# Nanobody mutations against a bacterial UBP-type domain

The surface this nanobody covers on its target, a bacterial UBP-type domain-containing protein, consists mostly of loops, bordered by parts of strands and a helical stretch. It mixes charged and hydrophobic side chains.

Target sequence: MKCKHLSEIREVTPSADGCEECLKMGSTWVHLRLCLICGHVGCCDSSVNKHATKHFHSSKHPIMQSFEPGEDWRWCYVDQTEV

Starting nanobody: EVQLVESGGGLVQAGGSLRLSCAASGFISSRSPTGWYRQAPGKQRVVVASINSHGRTGLSNSVKGRFTISRDNAKNTVYLQMNSLKPEDTAVYYCAKREYSFSGLRYYATYYWGQGTQVTVSS

All structures and binding outcomes here are computer predictions, not measurements. Residues are numbered sequentially along each chain, without an antibody scheme. Each step mutates the best binder so far, called the template, which stays unchanged unless stated.

## Step 1

Problem: Does His54→Asn, in CDR2, compromise binding relative to the template?

Solution: No, predicted binding roughly matches it. Histidine rests against target Thr13, while asparagine finds no lasting partner here, suggesting that this contact contributes little.

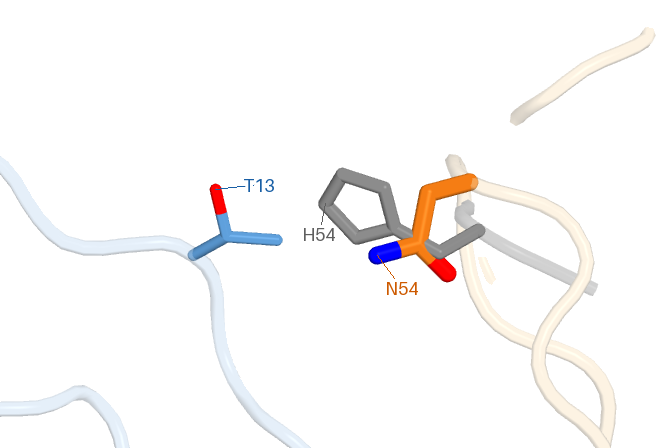
His54→Asn beside target Thr13, with the old side chain gray, the new one orange and target residues blue. Only one of the repeated predictions is pictured each time, with dashes for its possible hydrogen bonds; only those that persist from model to model count as bonds in the text.

## Step 2

Problem: Classify the effect of Ala109→Val, in CDR3, on affinity: enhancing, neutral or detrimental?

Solution: Enhancing, in the prediction, and this variant becomes the template. Alanine makes no steady contact, whereas valine reaches target Phe67, Glu68 and Pro69, probably filling vacant space. Binder Arg98 also gains a hydrogen bond to the target's Phe67 backbone.

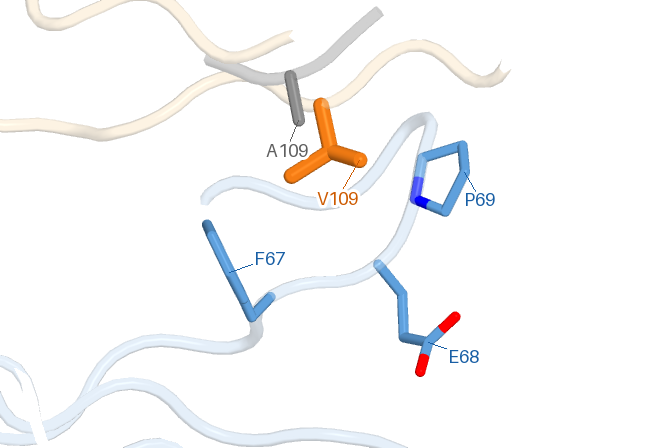
Ala109→Val with target Phe67, Glu68 and Pro69.

## Step 3

Problem: Would swapping the template for the CDR2 variant Ser50→Lys improve our hit?

Solution: No, it is a predicted setback. Serine lies against target Asp17 in the starting complex. Lysine engages nothing consistently despite its complementary charge, and binder Val47 loses target Trp29. The longer side chain may not fit.

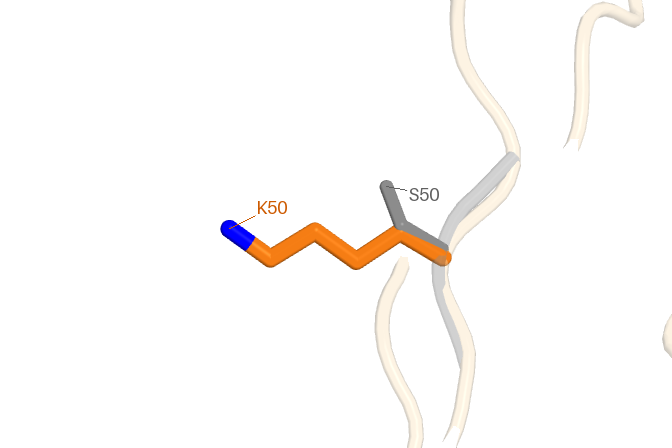
Ser50→Lys, with the old binder laid onto the new pose and no target residue near enough to draw.

## Step 4

Problem: Is the variant combining Pro33→Ile in CDR1, His54→Asn and Val109→Thr a stronger or weaker binder than the template?

Solution: Far stronger, as modelled, and all three mutations carry forward. Where proline had no stable contact, Ile33 nestles against target Pro14, Ala16, Asp17 and Phe67. Asn54 retains target Thr13, and Thr109 keeps only target Phe67.

Elsewhere, binder Arg31 gains a salt bridge with target Glu11, and binder Tyr37 and Asn52 gain hydrogen bonds to target Asp17 and the Pro14 backbone, respectively. Binder Tyr100 loses target Phe67. Isoleucine's packing is a plausible contributor, but the gain belongs to the combination.

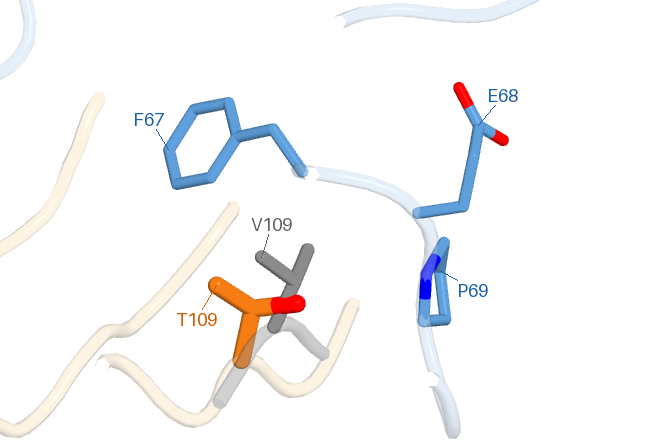
Val109→Thr with target Phe67, Glu68 and Pro69.

## Step 5

Problem: Is Ile33→His deleterious to binding?

Solution: Yes, severely so in the prediction. Histidine still touches target Pro14, Ala16 and Asp17 and hydrogen-bonds to their backbone, but misses Phe67. Binder Ser50 also loses its hydrogen bond to the target's Asp17 backbone. The new polar bonds apparently cannot replace isoleucine's hydrophobic fit.

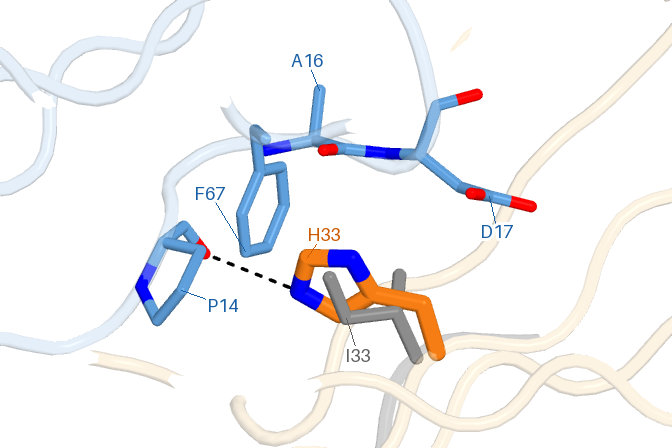
Ile33→His with target Pro14, Ala16, Asp17 and Phe67.

## Step 6

Problem: Assess whether Arg31→Lys in CDR1, Ser50→Arg in CDR2 and Arg106→Trp in CDR3 together damage binding.

Solution: They do; predicted binding suffers greatly. In the template, these positions engage target Glu11, Asp17 and the Asp72/Arg74 pair, respectively. The variant cannot be placed reliably, so contacts cannot explain the loss, although a long cation at position 50 recalls step 3.

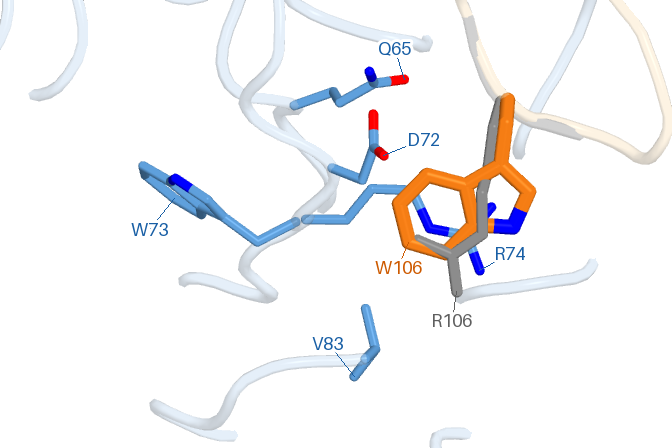
Arg106→Trp with target Gln65, Asp72, Trp73, Arg74 and Val83.

## Step 7

Problem: Does Tyr100→Phe, in CDR3, compromise binding relative to the template?

Solution: Yes, computed binding falls sharply. Both rings touch target Pro14, and phenylalanine adds Phe67. However, binder Ile33 loses target Phe67, and binder Ser50 and Asn52 lose contacts with target Asp17 and Ser15. Removing the hydroxyl may unsettle neighbouring residues, though it has no modelled hydrogen bond to the target.

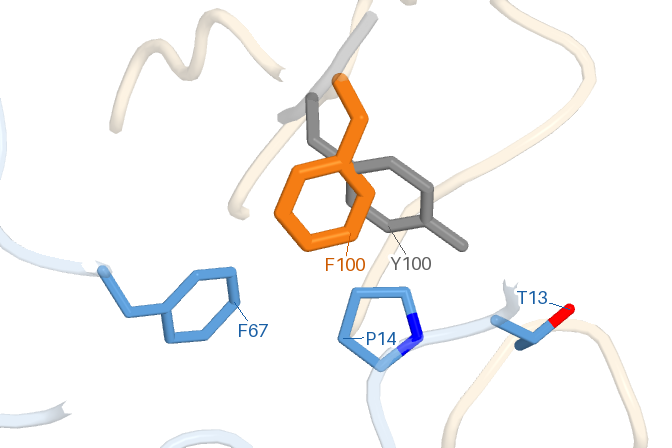
Tyr100→Phe with target Thr13, Pro14 and Phe67.

## Step 8

Problem: Classify Tyr107→Trp, in CDR3: enhancing, neutral or detrimental?

Solution: Highly detrimental to predicted affinity. Tyrosine lies against target Val12, Leu34 and Leu36 and hydrogen-bonds to the Val12 backbone. Tryptophan keeps the main-chain bond to target Gln65 and reaches Glu11, but forfeits Leu36 and the Val12 bond. The site seems to suit a hydroxyl-tipped ring.

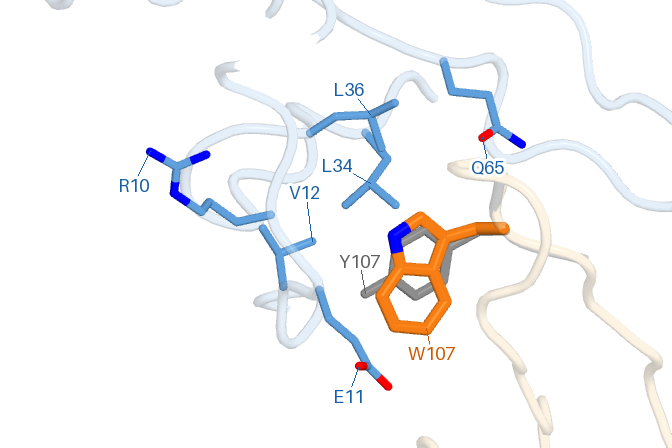
Tyr107→Trp with target Glu11, Val12, Leu34, Leu36 and Gln65.

## Step 9

Problem: Would adopting Asn52→Tyr, in CDR2, improve our hit?

Solution: No, a major setback is predicted. Asparagine hydrogen-bonds to the backbone of target Pro14 and Ser15 and rests against Ser15. The variant has no trustworthy bound arrangement, so crowding by the ring is only a possible explanation.

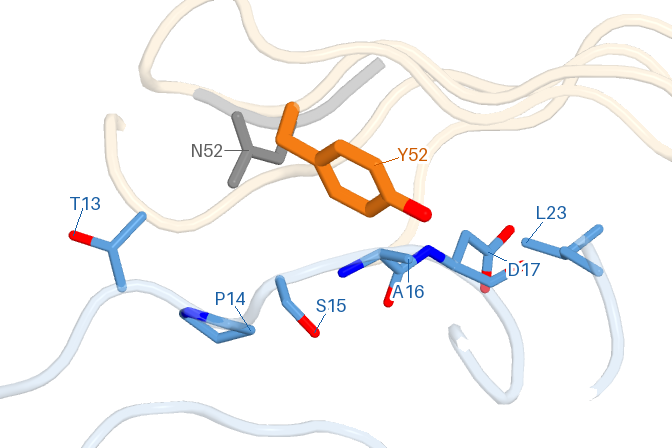
Asn52→Tyr laid onto the template's pose, with target Thr13 through Asp17 and Leu23.

## Step 10

Problem: Do Arg98→Ile, Phe102→Val and Tyr107→His, all in CDR3, make a stronger or weaker binder?

Solution: Much weaker, by prediction. In the template, Arg98 forms a salt bridge with target Asp17, Phe102 covers target Ile9, Arg10 and Glu11, and Tyr107 occupies its hydrophobic patch. The variant's placement is uncertain, and no single mutation can be blamed.

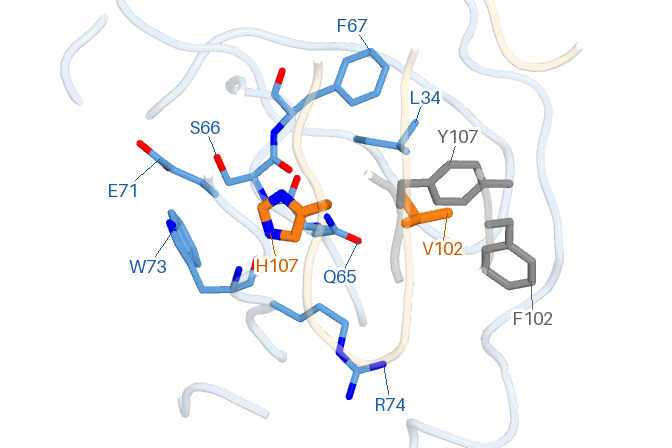
Tyr107→His and Phe102→Val laid onto the template's pose, with target residues including Leu34, Gln65, Phe67 and Arg74.

## Step 11

Problem: Is Asn52→Thr deleterious to binding?

Solution: Yes, modelled binding is far poorer. Threonine still touches target Ser15 but loses the hydrogen bonds to the Pro14 and Ser15 backbone, and binder Ser50 loses its bond to target Asp17. Being small and polar is apparently insufficient here.

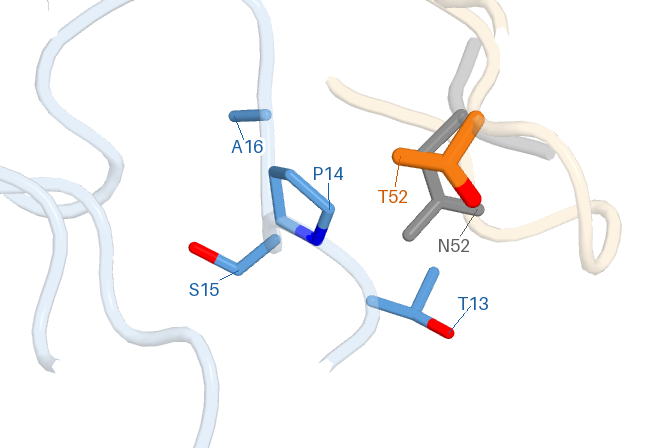
Asn52→Thr with target Thr13 through Ala16.

## Step 12

Problem: Assess whether the CDR3 mutations Arg106→Leu, Tyr107→Gly and Tyr111→Lys damage binding.

Solution: They do; expected binding drops steeply. Leu106 only grazes target Asp72 and Arg74, where arginine sat closely. Gly107 retains just the main-chain bond to target Gln65. Lys111 forms a salt bridge with target Asp17, replacing tyrosine's hydrogen bond there and its packing against Asp17 and Pro69. Lost packing is a likely cause, though the mutations' effects cannot be separated.

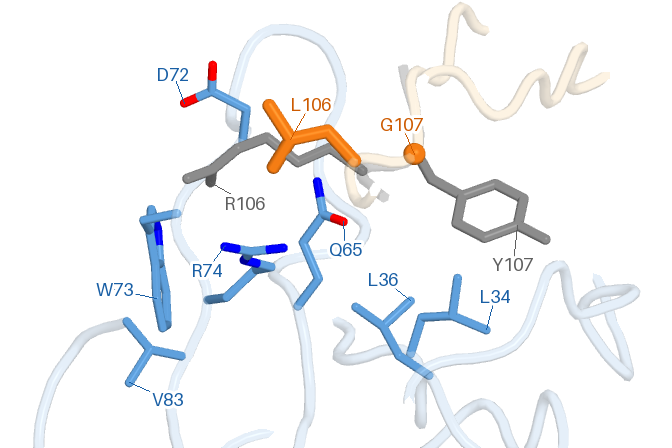
Tyr107→Gly and Arg106→Leu with target Leu34, Leu36, Gln65, Asp72 and Arg74.

## Step 13

Problem: Does Arg106→Lys compromise binding relative to the template?

Solution: No, the two are predicted to be about level, and arginine stays. Both lie against target Asp72 and Arg74. Lysine trades a hydrogen bond to the Asp72 backbone for a salt bridge with its side chain, while binder Tyr108 loses touch with that residue. These changes may offset each other.

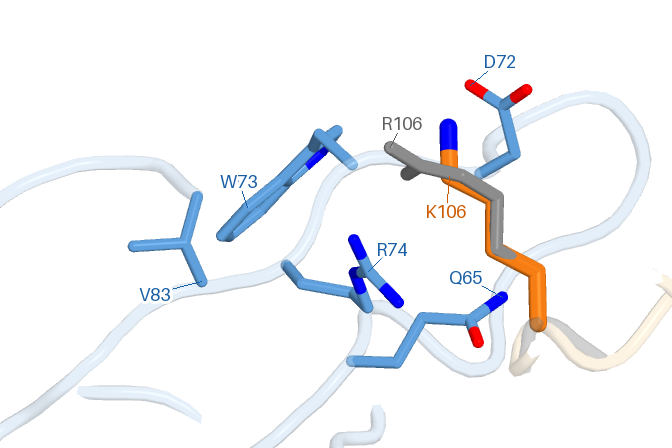
Arg106→Lys with target Gln65, Asp72, Trp73, Arg74 and Val83.

## Step 14

Problem: Classify Asn52→Gln: enhancing, neutral or detrimental?

Solution: Strongly detrimental, as computed. Glutamine preserves the hydrogen bonds to the backbone of target Pro14 and Ser15, but not the packing against Ser15. Binder Ile33 loses target Ala16 and Phe67, and binder Ser50 loses its bond to target Asp17. The extra methylene may push these neighbours out of place.

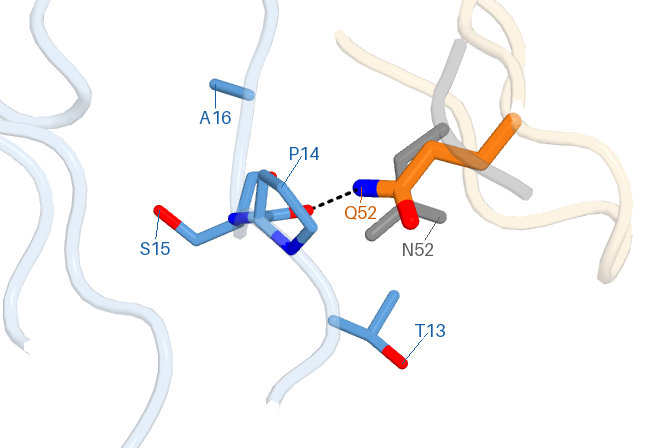
Asn52→Gln with target Thr13 through Ala16.

## Step 15

Problem: Would replacing the template with the Asn52→His variant improve our hit?

Solution: No, it is a large predicted setback. Histidine leans on target Thr13 and abandons Pro14 and Ser15, while binder Ile33 and Ser50 suffer the same losses as in step 14. The ring probably cannot reproduce asparagine's bonding geometry.

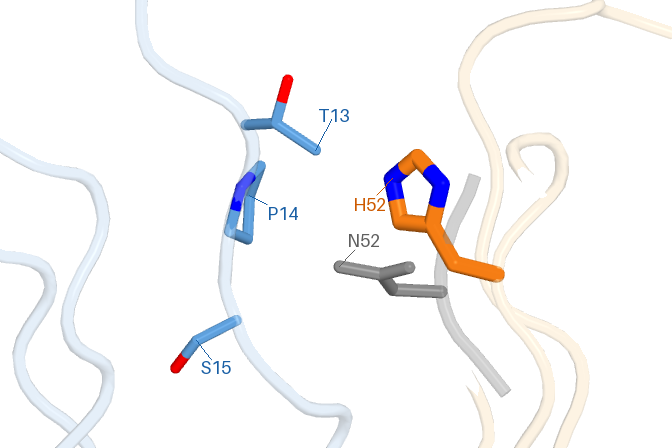
Asn52→His with target Thr13, Pro14 and Ser15.

## Step 16

Problem: Is the Tyr100→Leu variant a stronger or weaker binder than the template?

Solution: Weaker, in the model. Leucine keeps target Pro14 and adds Phe67, while binder Thr109 loses target Phe67 and binder Asn52 no longer packs against target Ser15. As with phenylalanine, an added contact comes with losses nearby. The contacts do not clearly explain why leucine costs less.

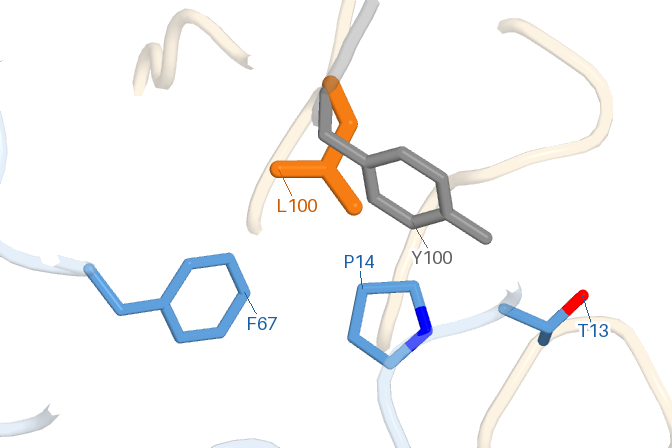
Tyr100→Leu with target Thr13, Pro14 and Phe67.

## Step 17

Problem: Is combining Asn52→Phe with CDR3's Leu105→His and Tyr111→Glu deleterious to binding?

Solution: Yes, the predicted loss is large. Phe52 touches target Ser15 and Ala16 without asparagine's hydrogen bonds. His105 preserves leucine's contacts with target Ile9 and Arg74. Glu111 keeps target Pro69 but loses Asp17, perhaps through charge repulsion. Positions 52 and 111 are the likelier causes, though neither is isolated.

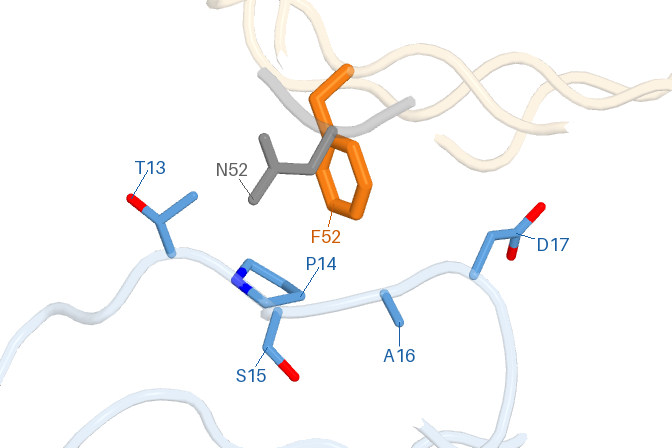
Asn52→Phe with target Thr13 through Asp17.

## Step 18

Problem: Assess whether Arg98→Glu damages binding.

Solution: It does; computed binding suffers badly. Arginine pairs with target Asp17, lies against Phe67 and hydrogen-bonds to the Phe67 backbone. No dependable complex emerges for glutamate, but a shorter, negative side chain would plausibly lose these contacts and repel the aspartate.

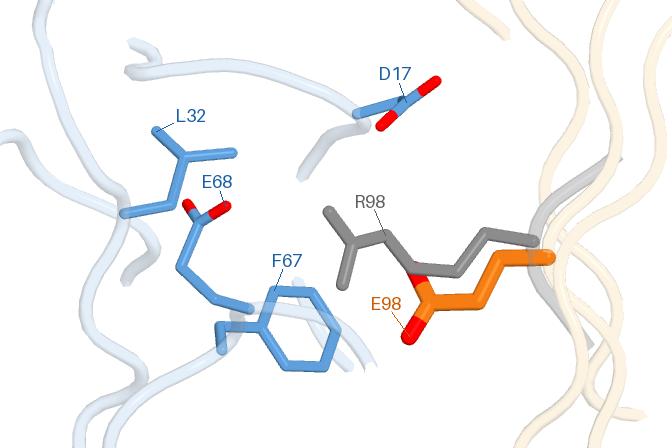
Arg98→Glu laid onto the template's pose, with target Asp17, Leu32, Phe67 and Glu68.

## Step 19

Problem: Does Phe102→Tyr compromise binding relative to the template?

Solution: No, predicted binding improves, and this variant becomes the template. Tyrosine keeps target Glu11 but gives up Ile9 and Arg10, and binder Tyr111 loses target Pro69. Meanwhile, binder framework residues Tyr37, Gln44 and Ser60 gain packing against target Trp29, Thr28 and Leu23, respectively. Local contacts do not explain the improvement; the nanobody may sit slightly differently.

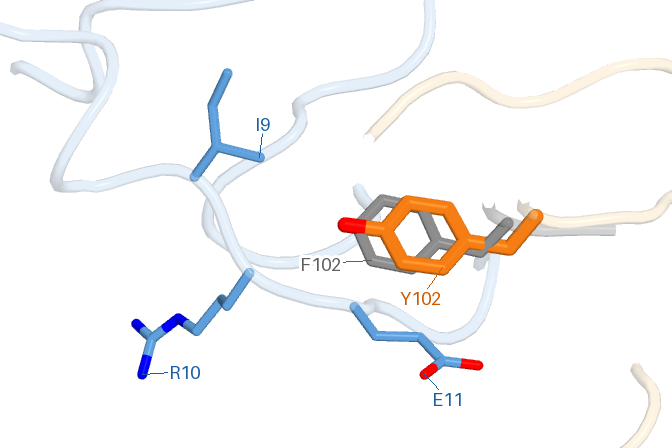
Phe102→Tyr with target Ile9, Arg10 and Glu11.

## What this target wants

The best design is the step 19 variant, carrying Pro33→Ile, His54→Asn, Phe102→Tyr and Ala109→Thr. Its predicted binding is far better than that of the starting nanobody.

Final sequence: EVQLVESGGGLVQAGGSLRLSCAASGFISSRSITGWYRQAPGKQRVVVASINSNGRTGLSNSVKGRFTISRDNAKNTVYLQMNSLKPEDTAVYYCAKREYSYSGLRYYTTYYWGQGTQVTVSS

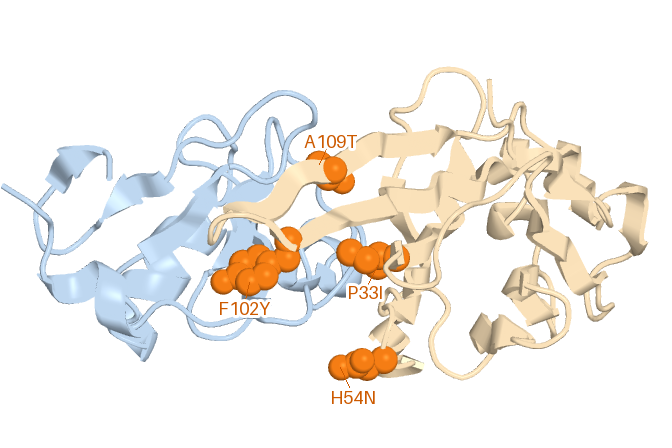
The whole final complex, with the target pale blue, the binder pale orange and side chains that differ from the start as orange spheres.

The predictions favor a binder that grips the target's Val12–Asp17 loop together with Phe67. Binder position 52 calls for asparagine, whose short amide meets the loop backbone, and position 98 for arginine, which pairs with target Asp17. Hydrophobic isoleucine at binder position 33 spans the loop and target Phe67. Tyrosine is favored at binder position 107, against target Val12, Leu34 and Leu36, at 100, against target Pro14, and at 102, against target Glu11.

On the binder, small serine suits position 50, and valine beats alanine at 109, where the similarly branched threonine is tested only in combination. Position 54 accepts histidine or asparagine, and 106 accepts arginine or lysine.

The predictions disfavor long cations at binder position 50, every tested replacement at 52, histidine at 33, negative charge at 98, and giving up tyrosine at 100 or 107. Even a conservative mutation that adds a contact can lower predicted affinity when neighbouring residues lose theirs.